# Mutations at a nanobody interface with a DUF4160 protein

A leucine on the last helix of the target, a DUF4160 domain-containing protein from Castellaniella, lies at the centre of the site considered here. Histidines, a serine and a methionine share that helix, with loops and an acidic tail nearby. The binder is a nanobody of 121 residues.

Target sequence: MATILRFEGWRVVIYPNDHRPPHVHVIGHDAEAVFWLNCPHGPPEPARIAGLAHHTLSRIRKRLEAHAHLLCLHWSMTHDDL

Starting nanobody: QVQLQESGGGVVGPGGSLRLACAFSGRLPSDSVLAWFRQTPGEERDFVAAIPWSGDRPSYGDFVEGRFTITRDNAKNTVNLQMNFLKPEDTADYYCAALLFGKNGSGLLYWGQGTQVTVSS

The two are predicted to dock like this:
Amino acid sequence: MATILRFEGWRVVIYPNDHRPPHVHVIGHDAEAVFWLNCPHGPPEPARIAGLAHHTLSRIRKRLEAHAHLLCLHWSMTHDDL
Amino acid sequence: QVQLQESGGGVVGPGGSLRLACAFSGRLPSDSVLAWFRQTPGEERDFVAAIPWSGDRPSYGDFVEGRFTITRDNAKNTVNLQMNFLKPEDTADYYCAALLFGKNGSGLLYWGQGTQVTVSS
């Protein structure tokens, strides 16, 4: 699946084989986090984090929140048959 | 149930402009997301643009490159796509979509029937 967002060296990705609840993978050079989207209202919530500083998580969370509707749309497009 | 009807498709020369409209029949909850997608034969639908039904932050696919603008008119129950500087690769069926949510965060996409855009010399 294509990258939905890019920012500050991070890529936000939705995998077609992942299961509910709606979530995204945030992939960096040496790190990865998973956030539940909590569609439709958010806020996105860390589900799995490893080795990330609080300030980095805060920036990621804010960026995901700003695009939450887009991310929820892509989750539905990827996992709901049309 | 929401029904969607696209209009405004047609034939235009390279560099031209078109304005697509999507009319919704039925109630759209405030947390709905409205979008445009496009599709060429034999390919998957590509994301073009999206806008929340209550809010003003649109999103665009990378290929848009600032050429398209999505807007909504809640009073007229419509979402529009202004398409400028059209290229032959923009030729496709354009579909309007609405994403509505259930209580557990599950979404359901509703689709229009599509409107053809053809960019040719």

All structures are predictions, and each outcome comes from comparing computed interfaces rather than from measurement. Numbering runs sequentially along each chain, not by an antibody scheme. Mutations are always in the nanobody, and target residues are marked as such. Each variant is built on and compared with the incumbent, the best design so far.

## 1. Asp31Ser

Asp31Ser is predicted to weaken binding. In CDR1, Asp31 lies against target Pro40 and His41 and hydrogen-bonds to the histidine. The shorter serine only grazes both, and the lost bond plausibly contributes to the decline. The starting design remains the incumbent.

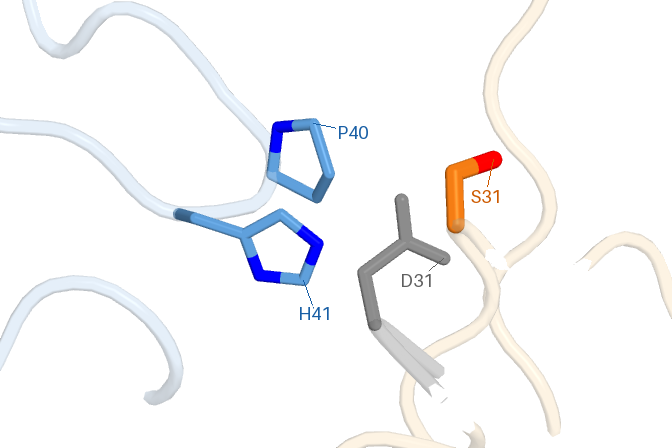
Asp31Ser beside target Pro40 and His41, with the old side chain gray, the new one orange and target residues blue, as in all close-ups. Throughout, dashed lines are the polar contacts of just the one model drawn; the discussion ignores those that don't recur across predictions.

## 2. Ala35Asp + Ala50Asn + Leu99Val

Ala35Asp + Ala50Asn + Leu99Val is a far poorer predicted binder and is discarded. In the incumbent all three positions face target Leu73, Ala50 only at a distance. The variant cannot be placed reliably, so its contacts are unknown, but charged and polar groups would be expected to suit a leucine surface badly.

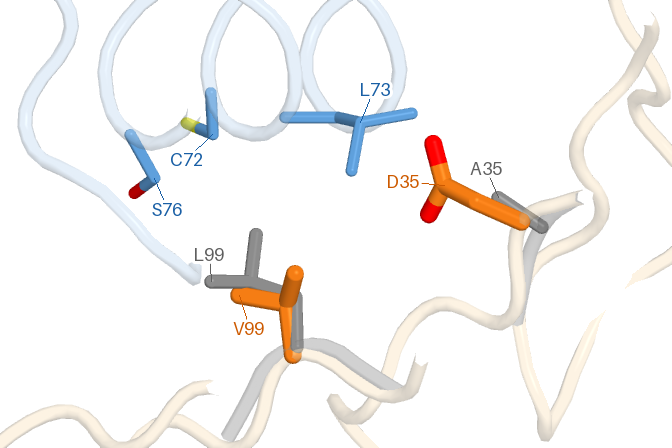
Leu99Val and Ala35Asp laid onto the earlier design's pose, with target Cys72, Leu73 and Ser76.

## 3. Asp31Gln + Pro52Asp + Leu99Ile

Together, Asp31Gln + Pro52Asp + Leu99Ile are predicted to diminish binding. Each new residue keeps its predecessor's partners: Gln31 bonds to target His41, Asp52 meets target His69, and Ile99 covers target Leu73 and Ser76. However, binder Ala35 and Phe47 lose their packing on target Leu73, which may explain the result. The incumbent stands.

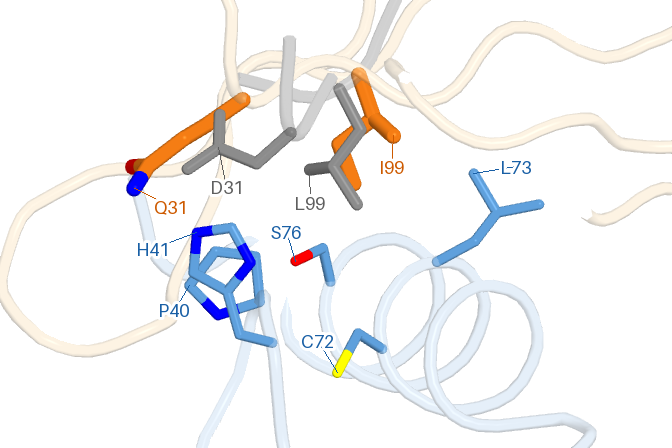
Leu99Ile and Asp31Gln with target Pro40, His41, Cys72, Leu73 and Ser76.

## 4. Asp31Gly + Ala35Ser + Ser59Asn

Asp31Gly + Ala35Ser + Ser59Asn gives a poorer predicted binder, which is not kept. The original residues touch target Pro40 and His41, Leu73, and Leu70, respectively. Glycine removes a hydrogen-bonding side chain and Ser35 adds polarity near a leucine, but with no dependable model of the complex the cause stays open.

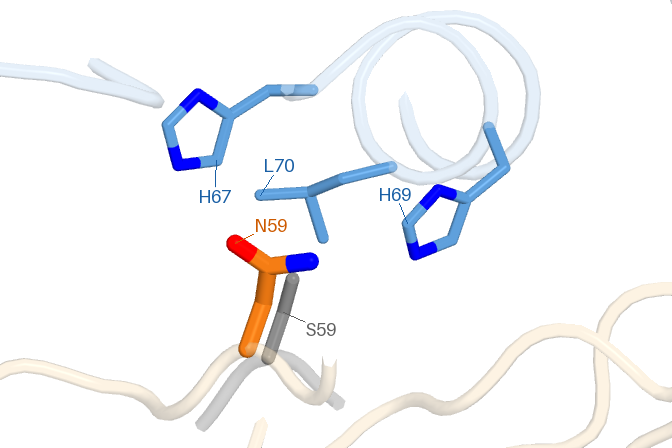
Ser59Asn with target His67, His69 and Leu70.

## 5. Val33Ile + Gly107Ser + Leu108Arg

Val33Ile + Gly107Ser + Leu108Arg is predicted to strengthen binding and becomes the incumbent. In CDR1, Val33 reaches only target His69, whereas the longer isoleucine also covers target Pro40 and Leu73. In CDR3, Ser107 adds a hydrogen bond to target Ser76, and Arg108 brings a positive charge loosely alongside target Asp80. Any of these could help, although binder Asp31 stops packing against target His41.

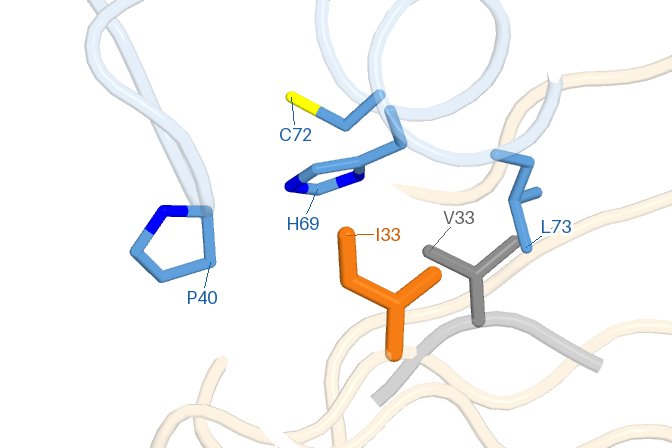
Val33Ile with target Pro40, His69, Cys72 and Leu73.

## 6. Leu99Ala

Leu99Ala alone yields a better predicted binder and is carried forward. This CDR3 leucine presses on target Cys72, Leu73 and Ser76, while alanine hardly reaches the helix. Binder Phe101 now settles against target Cys72 and Ser76, and binder Ser59 bonds to target His69, though the Ser107 hydrogen bond goes. The smaller residue probably makes room for the aromatic ring.

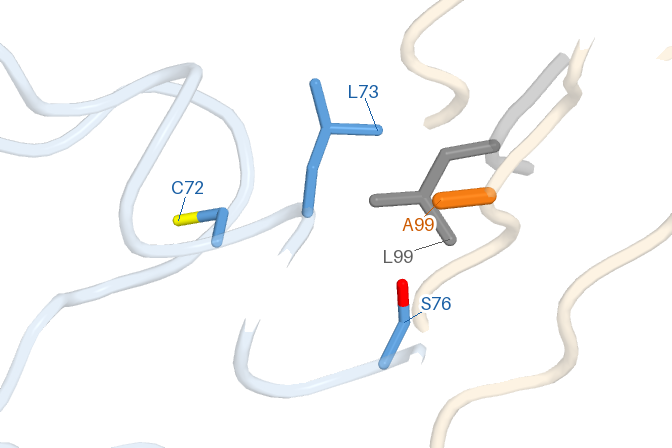
Leu99Ala with target Cys72, Leu73 and Ser76.

## 7. Ala50Leu + Arg57Thr + Leu109Thr

Ala50Leu + Arg57Thr + Leu109Thr is predicted to boost binding, and all three mutations are retained. In CDR2, Leu50 extends the alanine's contact with target His69 to Leu70 and Leu73, while Thr57 gives up only a marginal contact.

Leu109 lies on target Ser76 and Met77, with a backbone bond to target Asp80. Threonine loses that bond but still meets the methionine, and it hydrogen-bonds to the Ser76 side chain and the backbone of both helix residues. A hydroxyl suits the end of a helix, where backbone groups lack partners. Binder Ser107 also forms a backbone-to-backbone bond with target Leu82 in the tail.

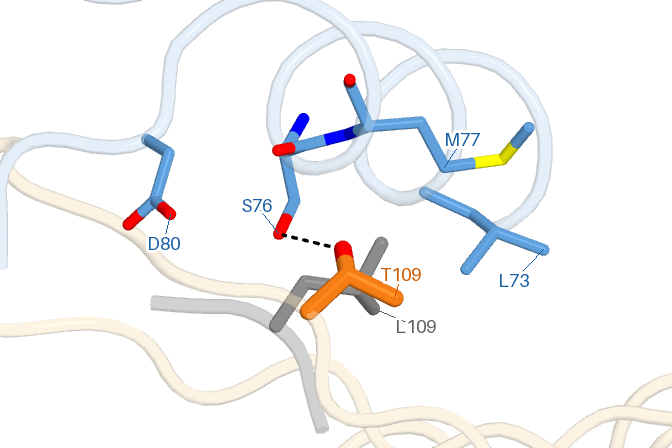
Leu109Thr with target Leu73, Ser76, Met77 and Asp80.

## 8. Asp31Ser + Gly55Arg

With Asp31Ser + Gly55Arg, the nanobody is a better predicted binder, and this variant takes over as incumbent. Asp31 by now contacts only target Pro40, as does serine, so the swap may cost less than in variant 1. Arg55 in CDR2 reaches target His41, which glycine does not, and binder Leu100 gains contact with target Leu82. The arginine is a plausible contributor but is not tested alone.

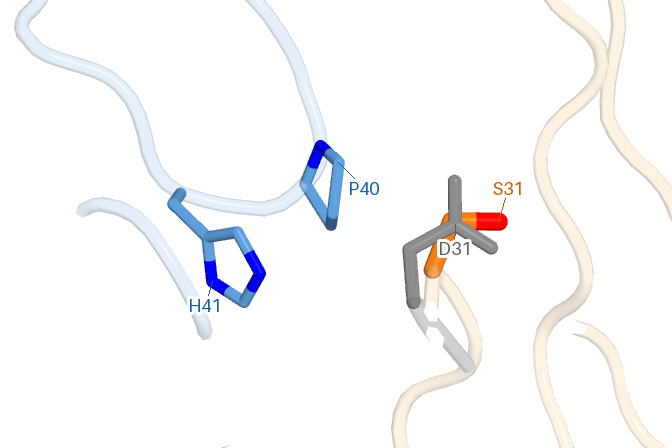
Asp31Ser with target Pro40 and His41.

## 9. Arg55Thr + Thr109Leu

Arg55Thr + Thr109Leu is predicted to weaken binding greatly and is rejected. Thr55 falls short of target His41. Leu109 rests on target Ser76 and Met77 without the threonine's hydrogen bonds, and binder Leu100 and Ser106 release target Leu82. Both edges of the interface thus lose contacts.

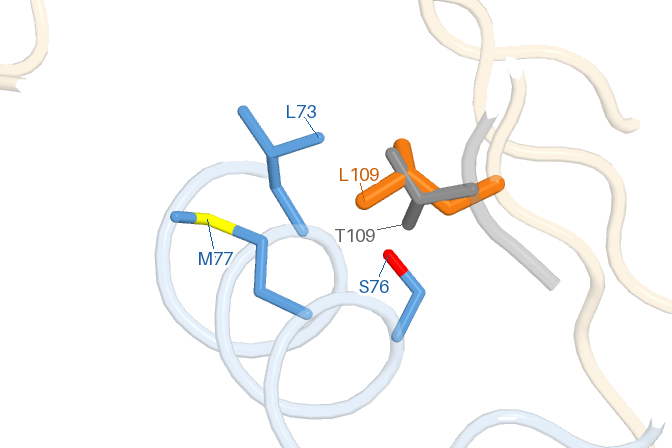
Thr109Leu with target Leu73, Ser76 and Met77.

## 10. Leu50Ala + Asn104Asp + Thr109Val

Leu50Ala + Asn104Asp + Thr109Val makes a much poorer predicted binder, leaving the incumbent in place. Ala50 surrenders most of the leucine's coverage of the helix, while Asp104 turns a hydrogen bond with target Arg20 into a salt bridge. Valine matches threonine in shape but lacks the hydroxyl, and it merely brushes target Ser76 and Met77.

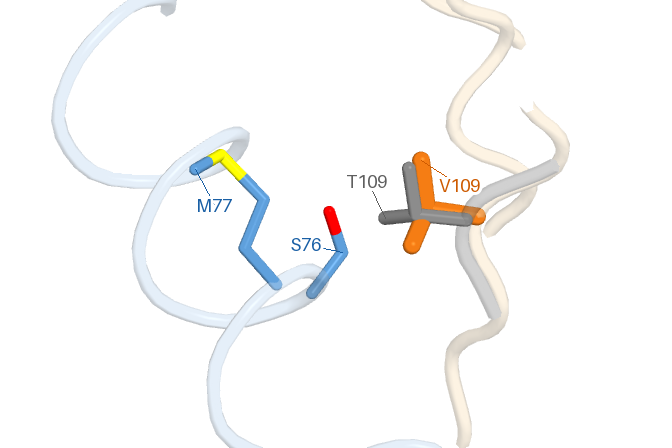
Thr109Val with target Ser76 and Met77.

## 11. Ser31Thr + Gly102Ala

Ser31Thr + Gly102Ala leaves predicted binding essentially unchanged and is not adopted. Thr31 meets target Pro40 as serine does, and Ala102, like glycine, only skims target Leu82. The added methyl groups appear to be tolerated without finding new partners.

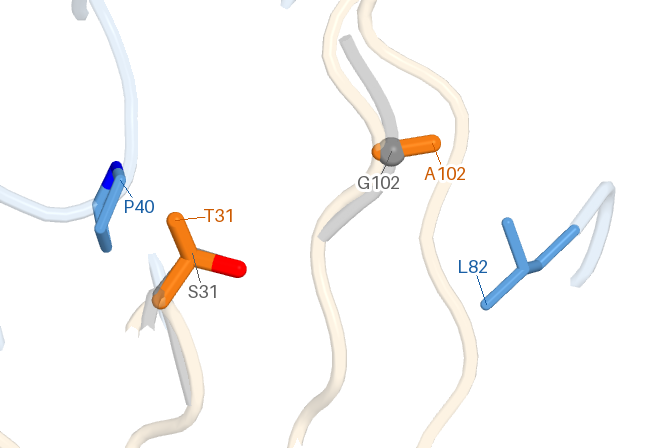
Ser31Thr and Gly102Ala with target Pro40 and Leu82.

## 12. Ser107Gly + Thr109Leu

Ser107Gly + Thr109Leu is predicted to diminish binding sharply. In the incumbent, Ser107 hydrogen-bonds to the backbone of target His79, Asp81 and Leu82. Glycine keeps none of these bonds, perhaps because the loop becomes more flexible. Leu109 touches target Ser76, Met77 and Asp80 but again forms no hydrogen bonds. Neither mutation is kept.

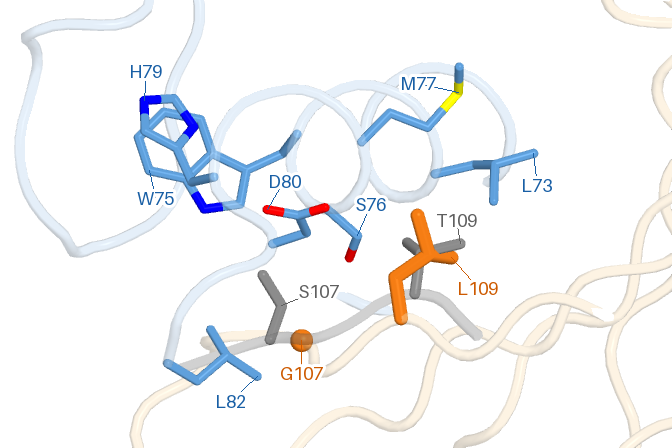
Thr109Leu and Ser107Gly with target Ser76, Met77, His79, Asp80 and Leu82.

## 13. Ser31Ala + Phe101Glu

Ser31Ala + Phe101Glu is a far poorer predicted binder and is dropped. The Phe101 ring spans target Cys39, Pro40, Cys72 and Ser76, a largely nonpolar patch that offers glutamate no opposite charge. This seems a likelier cause than the small change beside target Pro40 at position 31, but the variant's placement is too uncertain to confirm it.

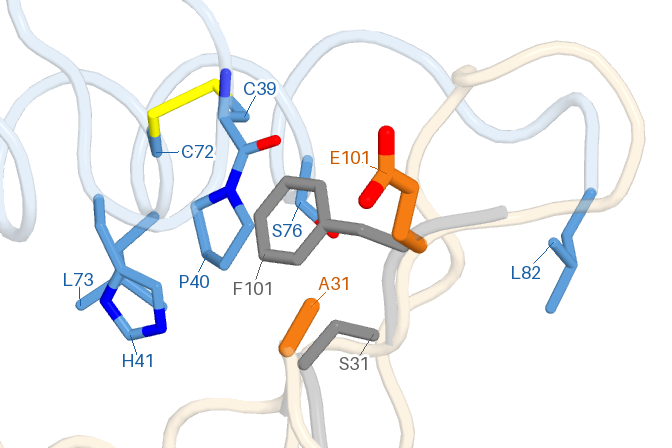
Phe101Glu and Ser31Ala laid onto the earlier design's pose, with target Cys39, Pro40, Cys72 and Ser76.

## 14. Ser31Gly + Gly102Glu + Gly105Arg

The combination Ser31Gly + Gly102Glu + Gly105Arg is predicted to weaken binding, so the incumbent stays. Gly31 retains little contact with target Pro40, and Glu102 finds no lasting partner. Arg105 reaches target Pro21, but binder Asn104 loses its bond to target Arg20 and binder Leu100 leaves target Leu82. Replacing the glycines may reshape CDR3.

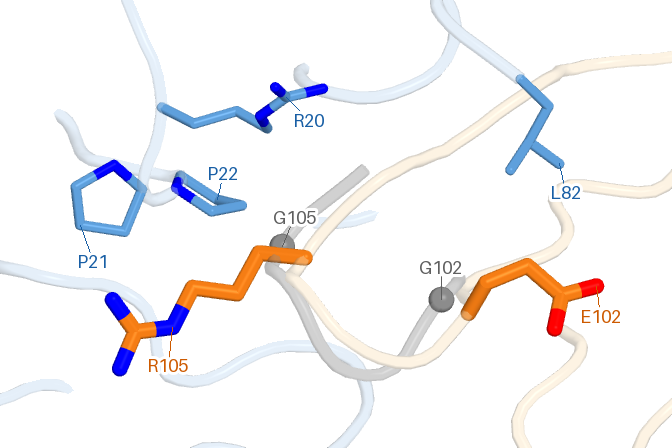
Gly105Arg and Gly102Glu with target Arg20, Pro21, Pro22 and Leu82.

## 15. Ser31Ile + Ala35Leu

For Ser31Ile + Ala35Leu, the result is a much poorer predicted binder, which is set aside. Ile31 loses target Pro40, which binder Ser32 picks up. Leu35 meets target Leu73 just as alanine does, yet CDR3 loses contacts with target Leu82. Extra bulk at the centre may shift the nanobody and loosen its hold on the tail.

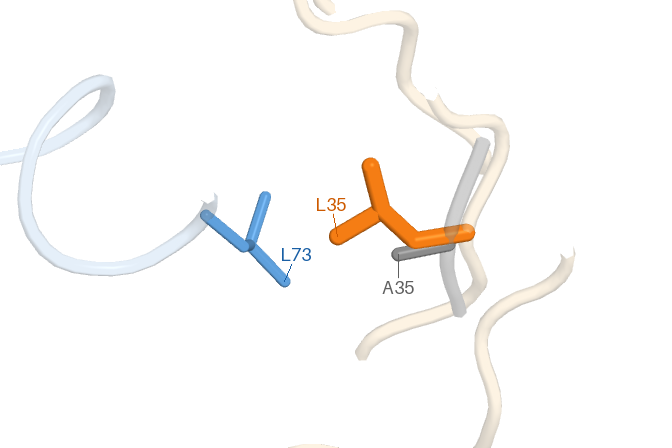
Ala35Leu with target Leu73.

## 16. Leu50Ala + Asn104Asp

Leu50Ala + Asn104Asp is predicted to diminish binding and is not retained. Asp104 again forms a salt bridge with target Arg20, but Ala50 loses target Leu70 and only grazes target His69 and Leu73, and CDR3 contacts with target Leu82 lapse. Variant 10 differs only by Thr109Val and fares worse still, which points to a contribution from the threonine hydroxyl.

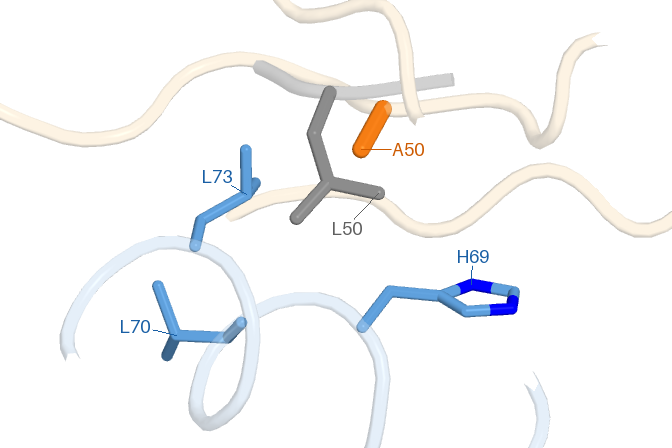
Leu50Ala with target His69, Leu70 and Leu73.

## 17. Thr57Asp + Ser107Trp + Thr109Leu

Thr57Asp + Ser107Trp + Thr109Leu is predicted to weaken binding severely and is rejected. Position 57 stays marginal, near target His69. Trp107 spreads from target Arg20 and Pro22 across Trp75 to the tail and keeps the bond to target His79, but the serine's backbone bonds to target Asp81 and Leu82 disappear. Leu109 also forfeits the threonine's bonds. Broader packing apparently fails to compensate.

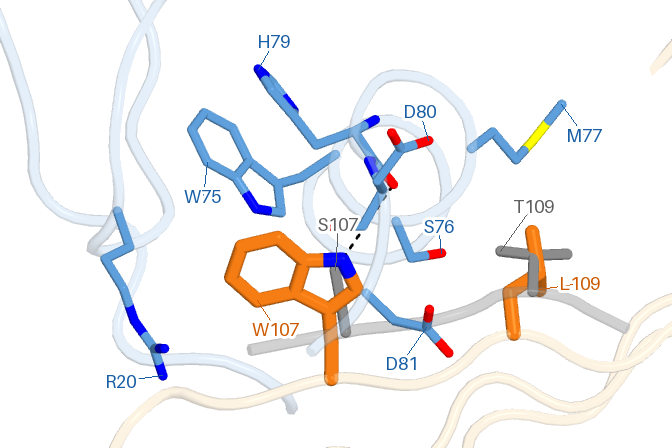
Ser107Trp and Thr109Leu with target Arg20, Trp75, Ser76, Met77, His79, Asp80 and Asp81.

## 18. Ala99Leu + Ser106Arg + Thr109Phe

Ala99Leu + Ser106Arg + Thr109Phe is a far poorer predicted binder and does not displace the incumbent. Leu99 restores bulk against target Leu73 and Ser76, reversing variant 6. Arg106 exchanges the serine's contacts with target Asp81 and Leu82 for a probably repulsive approach to target Arg20. Phe109 covers more surface but makes none of the threonine's hydrogen bonds. Each change could contribute.

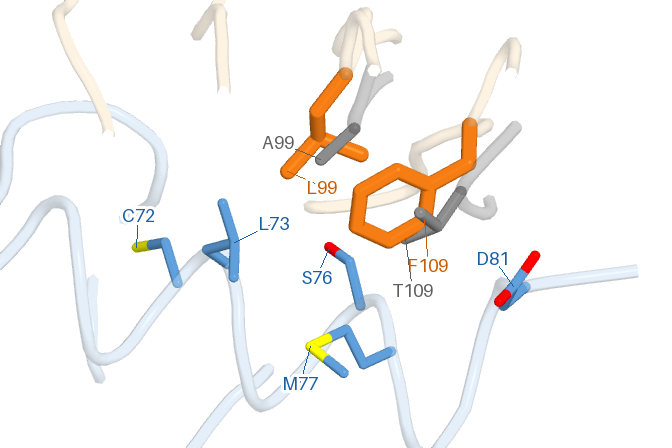
Thr109Phe and Ala99Leu with target Cys72, Leu73, Ser76, Met77 and Asp81.

## The final design and what the predictions favor

The best design is variant 8, a far better predicted binder than the start, with a confidently modelled interface. It carries Asp31Ser + Val33Ile + Ala50Leu + Gly55Arg + Arg57Thr + Leu99Ala + Gly107Ser + Leu108Arg + Leu109Thr.

Final nanobody: QVQLQESGGGVVGPGGSLRLACAFSGRLPSSSILAWFRQTPGEERDFVALIPWSRDTPSYGDFVEGRFTITRDNAKNTVNLQMNFLKPEDTADYYCAAALFGKNGSSRTYWGQGTQVTVSS

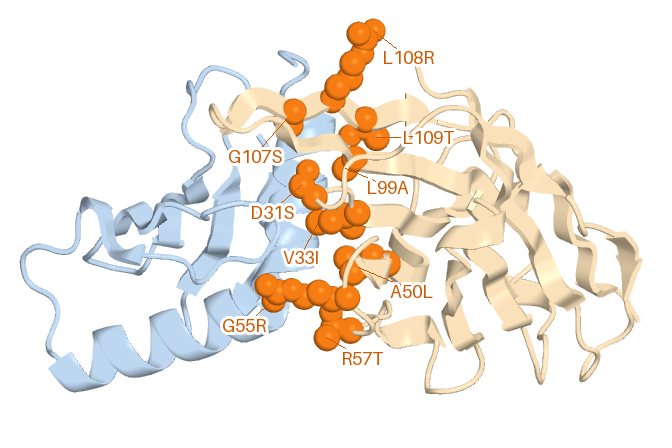
The whole final complex, with the target pale blue, the binder pale orange and side chains that differ from the start as orange spheres.

The predictions favor close nonpolar cover of the helix face formed by target His69, Leu70, Leu73 and Met77. Binder Ile33, Leu50 and Pro52 supply it, together with framework Phe37, Phe47 and Trp111, while positions 35 and 99 fare best as alanine. Binder Phe101 bridges the helix and the loop at target Cys39 and Pro40. On that loop, a small polar residue at binder position 31 suits target Pro40, and the long Arg55 reaches target His41.

At the end of the helix and along the tail, the predictions favor hydrogen bonds over bulk. Binder Thr109 bonds to target Ser76 and Met77, Ser107 pairs with the tail backbone, Arg108 forms a salt bridge with target Asp80, and Asn104 bonds to target Arg20.

Most of these mutations are tested in groups, so individual preferences remain inferences. On that evidence, the predictions argue against charge or polarity facing the nonpolar centre, large residues at binder positions 35 and 99, positive charge beside target Arg20, and any purely hydrophobic replacement for binder Thr109.